# Mutational analysis of a nanobody designed against an archaeal pentapeptide repeat protein

The target was a pentapeptide repeat-containing protein from Archaea.

Target sequence: MGSDDEPKPLDWSFQGRSGADLHKAIHPNSNFKRCILEEADLTEANFEGSDFSRAAMRGANLMKSNFDNCDFRGADLRKAKMNMADFRNCKLTGADLRGIRGRYAIWQGADWWNAKVDEDLAKVLQKKWRRPESDAPSQD

Starting nanobody, numbered sequentially along the chain: EVQLVESGGGLVQAGESLRLSCAASGSISSADFVGWYRQPPGKQREGVAAILSDGSTLYAESVKGRFAISKANAKNTVYLQMNSLRPEDTAVYYCKVEIDDDDYWGQGTQVTVSS

Computed backbone of the complex, before any changes:
């Protein structure tokens, strides 16, 4: 730990990795498409630029992690923990975010309005991370 | 709207074979993904086998060499041939088809492998 190791991208597409321990992992630009990561620990990690589209991540712990510019389209994130996670510029169309805990998460540039969200969460997101008018409802 | 119905599950002895079918109510020739998932007792759902739009196949490591996925576009049906079954293959097996941005799932069929 302590050298400037730049990690190789992972390819875990379609893999079953429920409960995986990715705490403090550094795997930017990785392929997790359709990966099953239910209840996995992705805390304090960096996955910037990675593809999580259609991943099954129910109950996963994403706290304090960097997901900048990730693709979560169609992902099942129900009941995930996202406190202090960075979701800037994420694609969220069709993602299921019901039941998440996301205090202090960052959503700038993410299209949360195209995801399934609880009413209370939607109100918070509309106040703090307002849908831009230039993205008025076209079907994504 | 595509409906998927799995069939072919049942109780078999270890070492035997079983073939699952998944009949779709509409065309699957343009599907981006057709595949099988399973949920073992008390465990979370996991992927088993898939065919991508380019014809390539994906398999879980635990089933490589024993299971074979195929599809018959003319019949709108996806198959899973399961050979050399083991007790750990016991699960409810689910068919999934992805067409554009839509995901379709079947209701599942039970496979039980006894020793």
């Amino acid at each position: 730990m302590g050298s400037d190791d730049e990690p190789k991208p992972l390819d875990w597409s379609f893999q079953g990795r429920s409960g995986a321990d990715l705490h403090k992992a550094i795997h930017p630009n990785s392929n997790f498409k359709r990966c099953i990561l239910e209840e996995a620990d992705l805390t304090e990690a960096n996955f910037e630029g990675s593809d999580f589209s259609r991943a099954a991540m129910r109950g996963a712990n994403l706290m304090k992690s960097n997901f900048d510019n990730c693709d979560f389209r169609g992902a099942d994130l129900r009941k995930a923990k996202m406190n202090m996670a960075d979701f800037r510029n994420c694609k969220l169309t069709g993602a299921d975010l019901r039941g998440i805990r996301g205090r202090y998460a960052i959503w700038q540039g993410a299209d949360w309005w195209n995801a399934k969200v609880d009413e209370d969460l939607a109100k918070v997101l509309q106040k703090k991370w307002r849908r831009p008018e230039s993205d008025a409802p076209s079907q994504d | 709207e595509v409906q998927l119905v799995e069939s072919g599950g049942g109780l078999v002895q270890a070492g035997e074979s079983l073939r699952l079918s998944c009949a779709a109510s509409g065309s699957i020739s343009s599907a981006d993904f057709v595949g099988w998932y399973r949920q073992p007792p008390g465990k979370q759902r996991e992927g088993v086998a898939a065919i991508l739009s380019d014809g390539s196949t994906l398999y879980a490591e635990s089933v490589k060499g024993r299971f074979a996925i195929s599809k018959a576009n003319a019949k709108n049906t996806v198959y899973l041939q399961m050979n050399s079954l083991r007790p750990e293959d016991t699960a409810v097996y689910y068919c999934k088809v992805e067409i554009d941005d839509d995901d379709y799932w079947g209701q599942g069929t039970q496979v039980t492998v006894s020793s």

All structures and effects described here were predicted computationally, not measured.

## Step 1: K96R, E98D

K96R and E98D altered the nanobody's CDR3. Lys96 had sat near the like-charged target Arg54, while Glu98 had formed salt bridges with target Arg34 and Arg54. The pair was predicted to be deleterious and was dropped. No reliable binding mode emerged, and the two effects could not be separated.

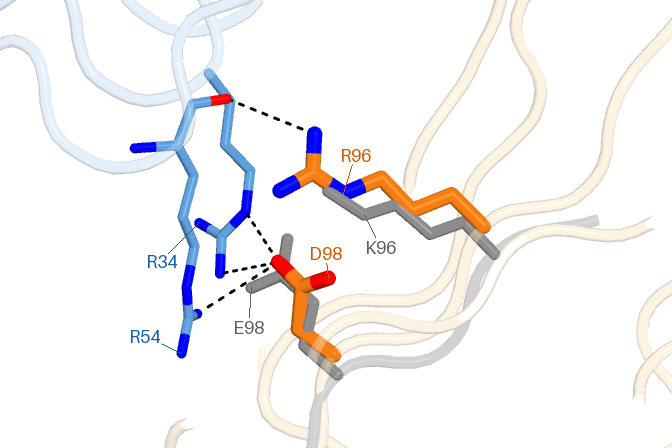
E98D and K96R near target Arg34 and Arg54, with old side chains in gray, new ones in orange and target residues in blue. Dashes in these pictures mark polar contacts in a single prediction; the text follows the consensus of the predictions, so the two can differ.

## Step 2: T57L, L58M, I99L

T57L and L58M in CDR2 were combined with I99L in CDR3. Of the original residues, only Leu58 had made a steady contact, against target Phe14. The modelled interaction got weaker, so the starting design remained the baseline. Disturbed packing on Phe14 was one possible cause, but the geometry was uncertain.

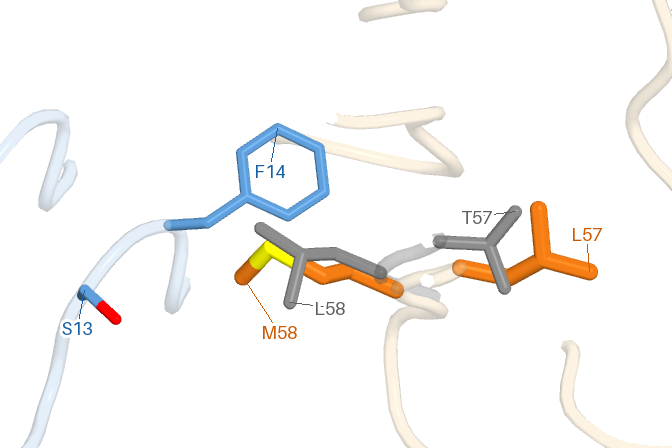
L58M and T57L, shown with target Ser13 and Phe14.

## Step 3: E98D

E98D alone shortened the acidic side chain that had paired with target Arg34 and Arg54. It was predicted to weaken binding and was not kept. The nanobody could not be placed reliably. Since the charge was unchanged, the extra reach of glutamate probably mattered.

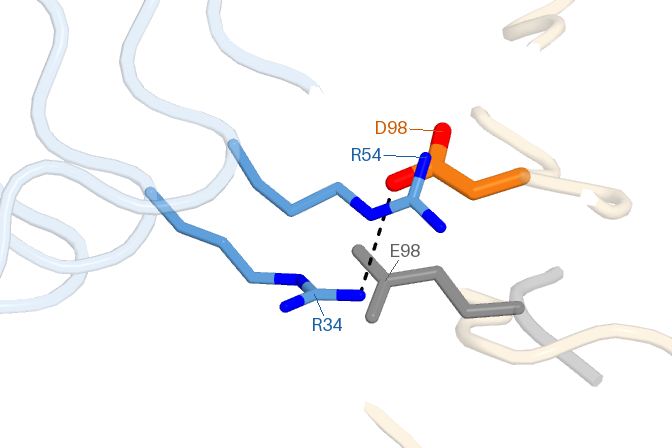
E98D beside target Arg34 and Arg54.

## Step 4: L52M, L58K, K96L

This step introduced L52M and L58K in CDR2 and K96L in CDR3. Leu52 had grazed target Arg34, Leu58 had rested on target Phe14, and Lys96 had lain near target Arg54. The combination was predicted to be beneficial and became the baseline.

The nanobody shifted on the target. Met52 and Lys58 both packed against Phe14, Lys58 formed a salt bridge with target Asp11, and Leu96 lightly contacted Arg34. Binder Glu98 gained a salt bridge with target Lys33 but stopped packing against Arg54. Binder Asp101 paired with target Arg73 and replaced its neighbor Asp100 in making a backbone hydrogen bond to Arg54. New charge pairs and relief of repulsion near Arg54 may both have contributed, although no mutation was isolated.

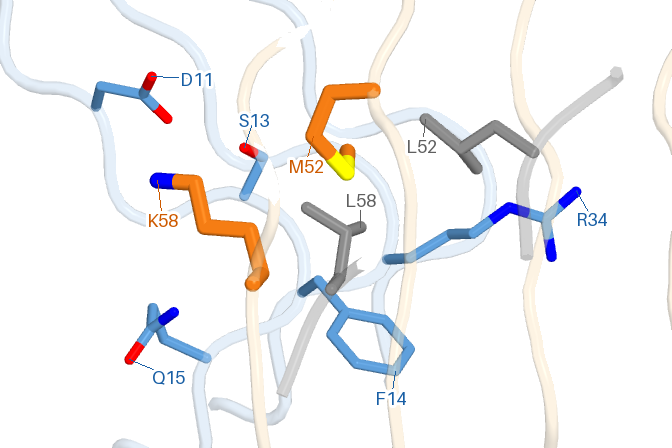
L58K and L52M with target Asp11, Phe14 and Arg34.

## Step 5: F33D, D102S, D103G

F33D in CDR1 accompanied D102S and D103G in CDR3. Phe33 had lain against target Phe14 and Arg34, Asp102 had brushed target Arg54, and Asp103 had formed salt bridges with both arginines. The set was predicted to be very harmful and was discarded. The complex was poorly defined, plausibly because an aromatic contact and a bridging carboxylate were removed together.

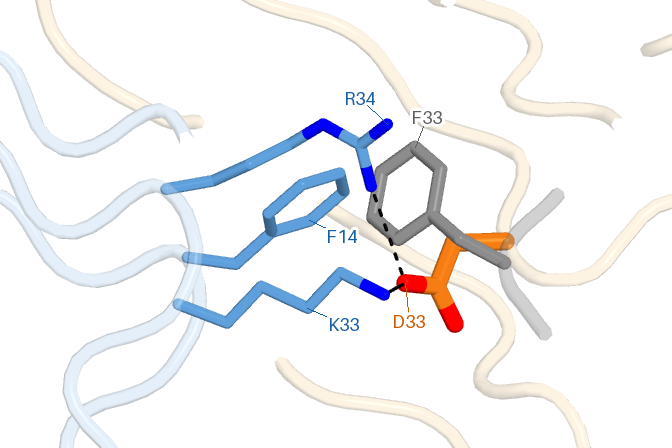
F33D among target Phe14, Lys33 and Arg34.

## Step 6: A50L

A50L enlarged a CDR2 alanine that had packed against target Phe14. The modelled interaction got much weaker, and alanine was retained. No dependable structure resulted, but the outcome suggested too little room for leucine beside the aromatic ring.

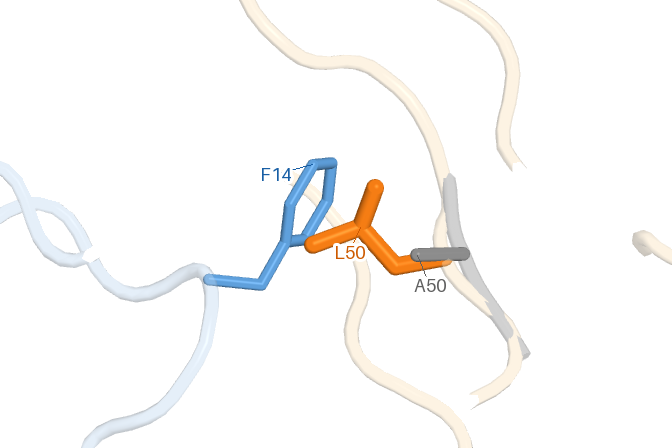
A50L overlaid on the baseline pose, next to target Phe14.

## Step 7: F33M, M52F, D102P

F33M, M52F and D102P changed one residue in each CDR. Phe33 had contacted target Phe14 and Arg34, Met52 had also met Phe14, and Asp102 had only skimmed target Arg54. Binding was predicted to weaken greatly, and the baseline stood. New contacts could not be assigned. Crowding near Phe14 or a proline constraint on CDR3 could have been responsible.

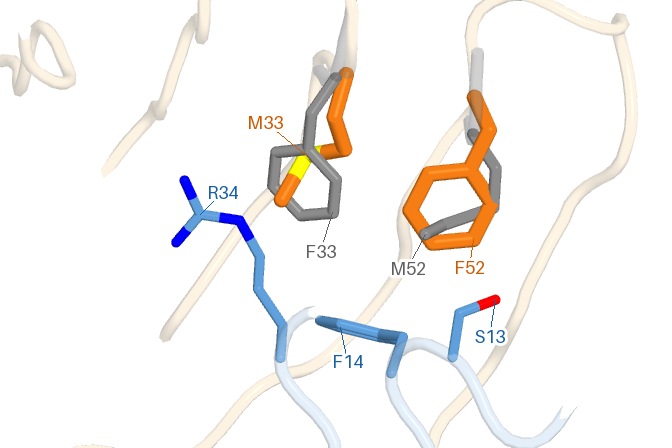
F33M and M52F overlaid on the baseline pose, with target Ser13, Phe14 and Arg34.

## Step 8: K58M, D101Y, D103R

K58M, D101Y and D103R each replaced a salt-bridging residue. Lys58 had paired with target Asp11, Asp101 with target Arg73, and Asp103 with target Arg34 and Arg54. The variant was predicted to be harmful and was set aside. Its orientation was uncertain, but lost charge pairs and an arginine introduced near a basic patch were plausible causes.

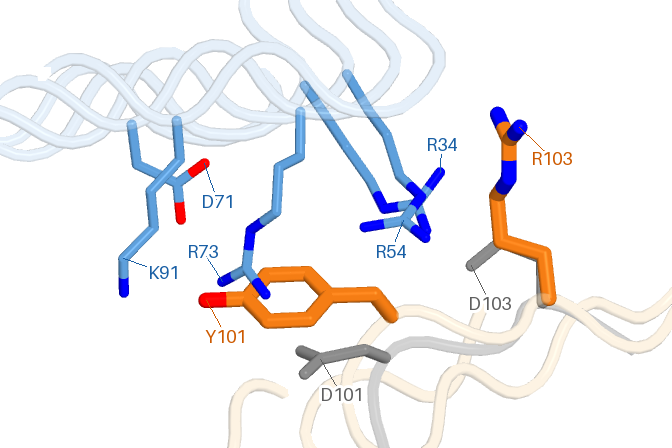
D101Y and D103R overlaid on the baseline pose, near target Arg34, Arg54 and Arg73.

## Step 9: K58L

K58L restored the original leucine in place of the lysine that had engaged target Asp11 and Phe14. The reversion was predicted to be strongly deleterious, so Lys58 stayed. No clear binding mode remained. Leucine could supply nonpolar packing but no charge, which suggested that the Asp11 salt bridge was important in this baseline.

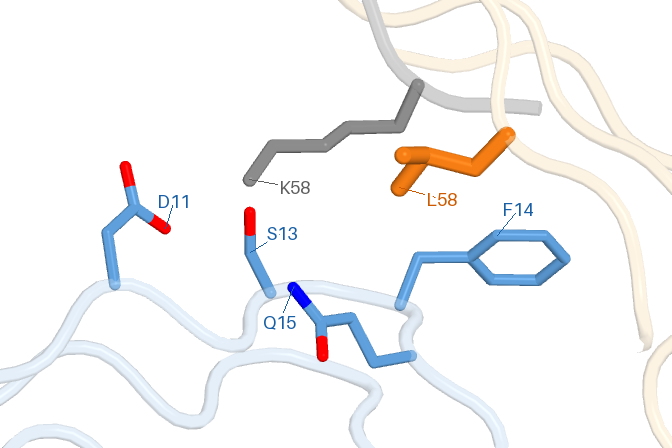
K58L with target Asp11, Ser13, Phe14 and Gln15.

## Step 10: F33V, D101I

F33V and D101I placed branched aliphatic residues in CDR1 and CDR3. Phe33 had packed against target Phe14 and Arg34, while Asp101 had made a salt bridge with target Arg73 and a backbone hydrogen bond to target Arg54. The pair was predicted to strengthen binding, and both mutations were carried forward.

Val33 packed against target Lys33, and binder Glu98 regained its packing against Arg54. Ile101 lost the salt bridge but kept the backbone hydrogen bond. A smaller residue at position 33 may have let the surfaces settle together, although the contacts did not clearly explain the gain.

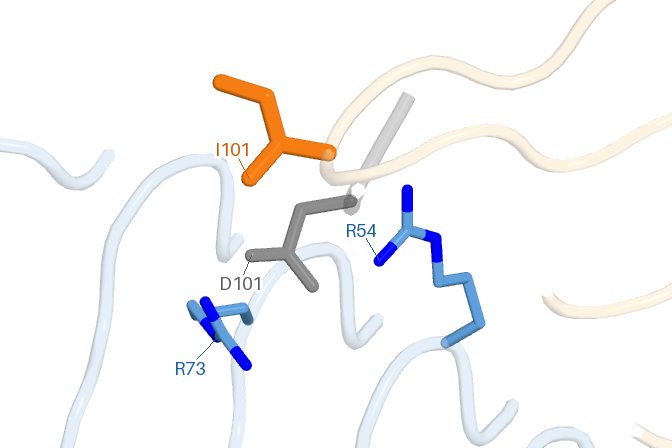
D101I beside target Arg54 and Arg73.

## Step 11: V33I, I101W, D103S

V33I, I101W and D103S enlarged two side chains and removed a charge. Val33 had touched target Lys33, Ile101 had made the backbone hydrogen bond to target Arg54, and Asp103 had bridged target Arg34 and Arg54. The modelled interaction became far weaker, and none of the mutations was kept. The arrangement was unresolved, with loss of the carboxylate at position 103 a likely contributor.

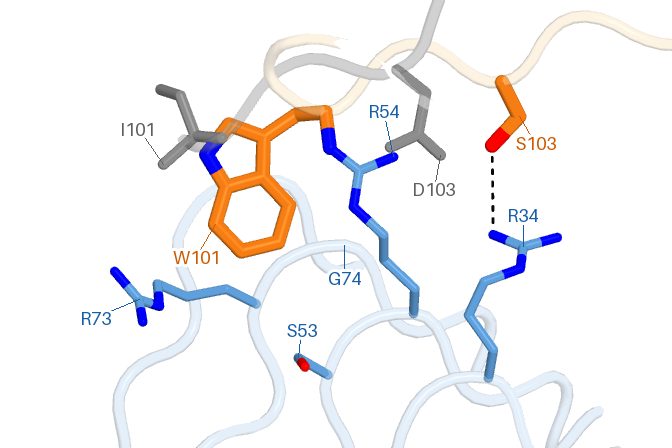
I101W and D103S near target Arg34, Arg54 and Arg73.

## Step 12: V33I

V33I alone added one carbon to the side chain resting on target Lys33. This was predicted to be deleterious, and valine remained. Ile33 packed against both Lys33 and target Arg34, so lost contact did not explain the result. The added bulk may have hindered these basic side chains in reaching their acidic partners.

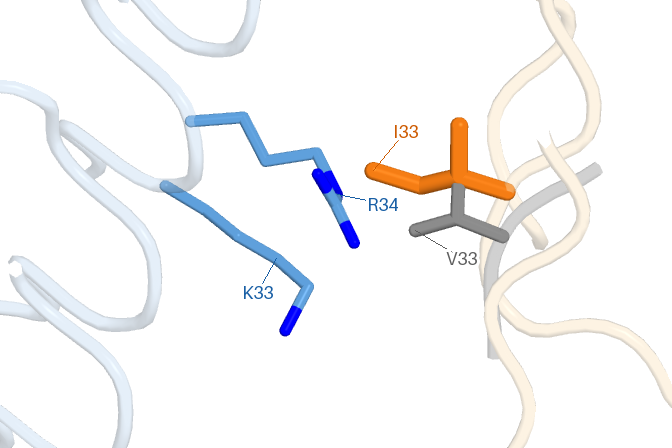
V33I beside target Lys33 and Arg34.

## Step 13: A50Y, I101S, D103S

A50Y was combined with I101S and D103S. Ala50 had lain against target Phe14, Ile101 had made a backbone hydrogen bond to target Arg54, and Asp103 had paired with target Arg34 and Arg54. Predicted to be highly deleterious, the set was rejected. It gave no trustworthy structure, but echoed the added bulk of step 6 and the charge loss of step 11.

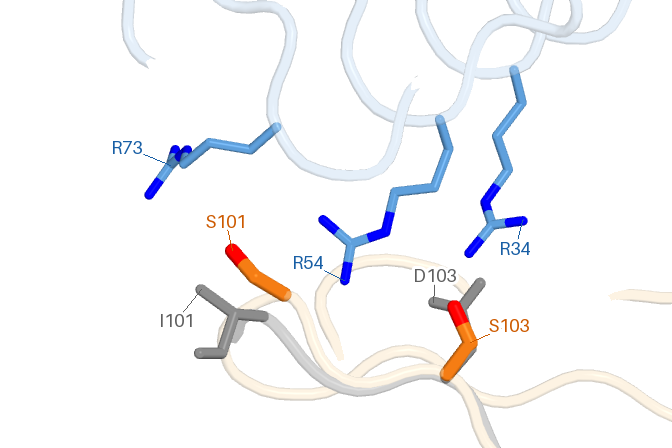
D103S and I101S overlaid on the baseline pose, with target Arg34, Arg54 and Arg73.

## Step 14: V33M, K58L, I101E

The next variant carried V33M, K58L and I101E. Val33 had contacted target Lys33, Lys58 target Asp11 and Phe14, and Ile101 target Arg54. The mutations were predicted to weaken binding sharply, leaving the baseline unchanged. The nanobody's position was ambiguous. Given step 9, losing the Asp11 salt bridge might have been sufficient.

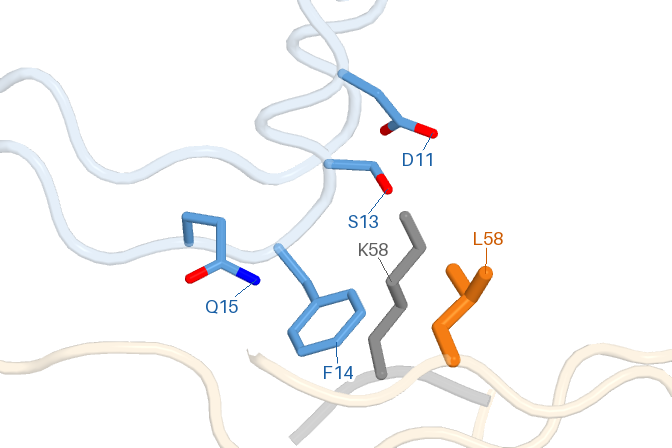
K58L in this variant, near target Asp11 and Phe14.

## Step 15: K58Y, L96Y, D102K

K58Y, L96Y and D102K introduced two aromatic rings and reversed a charge. Lys58 had engaged target Asp11 and Phe14, Leu96 had by now packed against target Arg34, and Asp102 had grazed target Arg54. A much weaker modelled interaction ruled the set out. Its contacts were undetermined, but a missing partner for Asp11, crowding at Arg34 or repulsion from Arg54 could each have contributed.

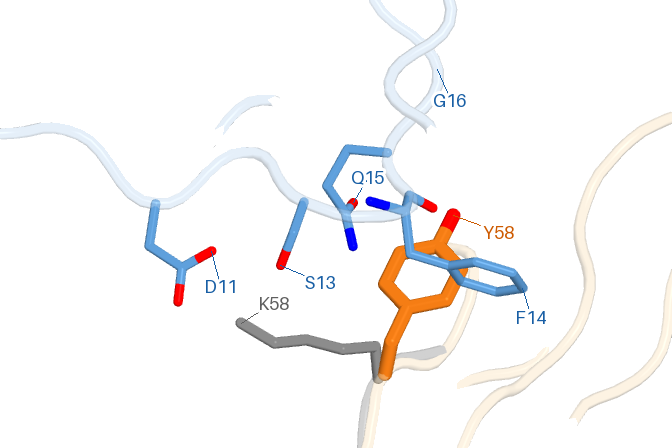
K58Y overlaid on the baseline pose, near target Asp11, Phe14 and Gln15.

## Step 16: L96V

L96V shortened the CDR3 side chain that had rested against target Arg34. It was predicted to be very harmful, and leucine was kept. No convincing complex emerged. Valine, which branches closer to the backbone, may have been unable to reach and support the arginine.

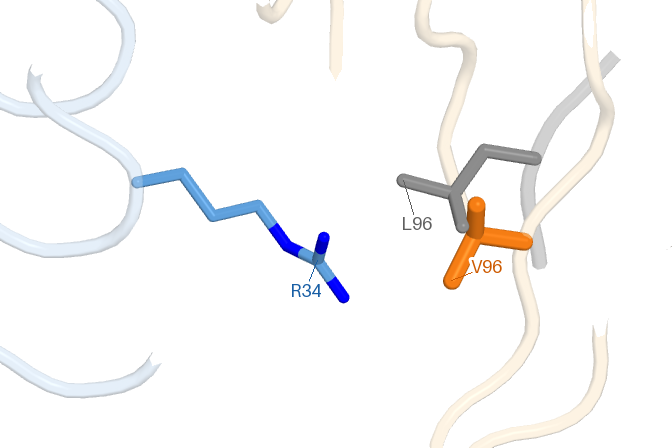
L96V next to target Arg34.

## Step 17: D103E

D103E lengthened the CDR3 residue that had formed salt bridges with target Arg34 and Arg54 and packed against the latter. The mutation was predicted to be highly beneficial and entered the baseline.

Glu103 made the same contacts as the aspartate, while binder Glu98 ceased packing against Arg54. No new partner therefore accounted for the gain. The extra methylene group probably let the carboxylate meet both arginines with better geometry.

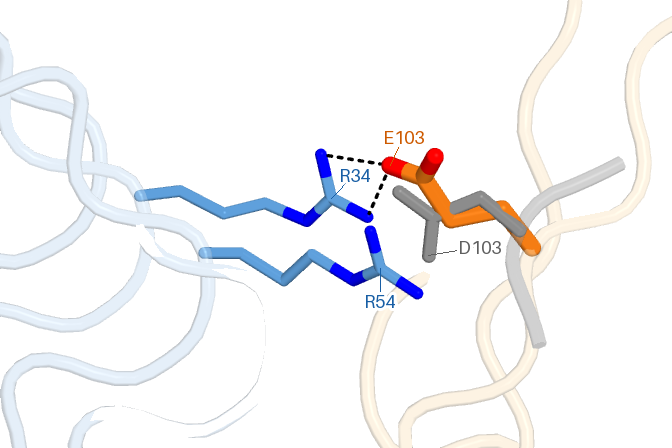
D103E with target Arg34 and Arg54.

## Step 18: L96V, E98R, I101T

L96V, E98R and I101T all fell in CDR3. Leu96 had packed against target Arg34, and Glu98 had paired with target Lys33 and Arg34. Ile101 had rested on target Arg73 while keeping its backbone hydrogen bond to target Arg54. The combination was predicted to weaken binding severely and was not adopted. Its binding mode was unclear, but it repeated the mutation of step 16 and put a positive charge where two basic residues could repel it.

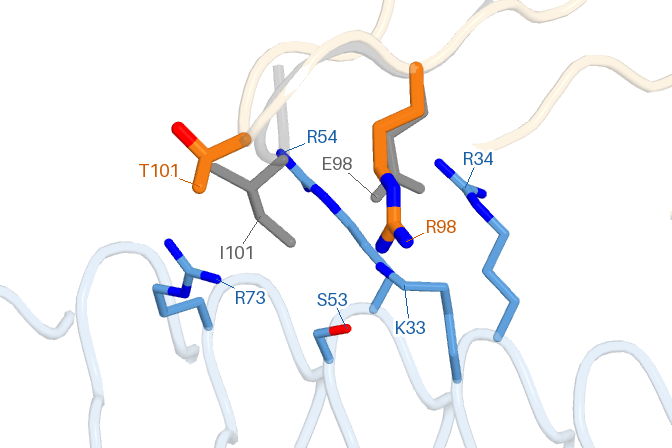
I101T and E98R overlaid on the baseline pose, with target Lys33, Arg34, Arg54 and Arg73.

## Final design

The best design came from step 17 and was predicted to bind far more strongly than the starting nanobody, with a confidently modelled interface. It carried F33V, L52M, L58K, K96L, D101I and D103E.

Final sequence: EVQLVESGGGLVQAGESLRLSCAASGSISSADVVGWYRQPPGKQREGVAAIMSDGSTKYAESVKGRFAISKANAKNTVYLQMNSLRPEDTAVYYCLVEIDIDEYWGQGTQVTVSS

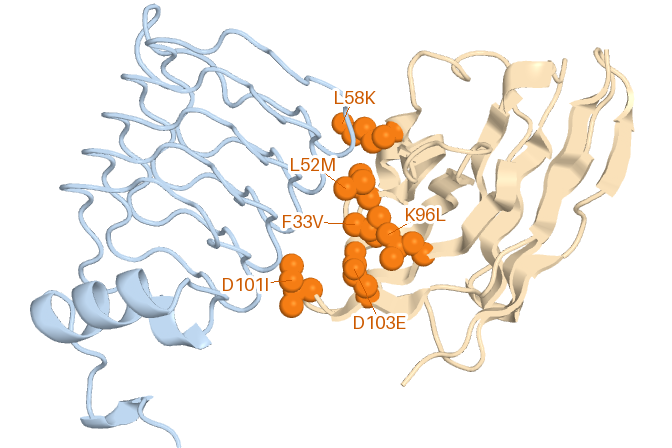
The final complex, with the target in pale blue, the nanobody in pale orange and side chains that differ from the start as orange spheres.

## What the predictions favored

At the target's basic patch, the predictions favored long acidic side chains in CDR3. Binder Glu98 paired with target Lys33 and Arg34, and binder Glu103 with target Arg34 and Arg54. Single mutations favored glutamate over aspartate at both positions. Aliphatic binder residues surrounded these pairs in the final model, with Val33 and Leu96 against Arg34, Met52 against Lys33, and Ile101 against target Arg73. Position 101 kept its backbone hydrogen bond to Arg54 without needing a charge.

Around target Phe14, the favored binder supplied framework Tyr37, which also hydrogen-bonded to Arg34 but was never varied, a small Ala50, and Lys58, which both packed against the ring and paired with target Asp11.

The clearest binder changes to avoid were added bulk at position 50, loss of the lysine at 58, and shortening of Leu96 or Glu98. Isoleucine also fared worse than valine at 33. Every variant lacking an acid at 103 was predicted to bind more weakly, although each carried other mutations too. Side-chain length appeared to matter alongside charge, since a single methylene group could greatly change the predicted interaction.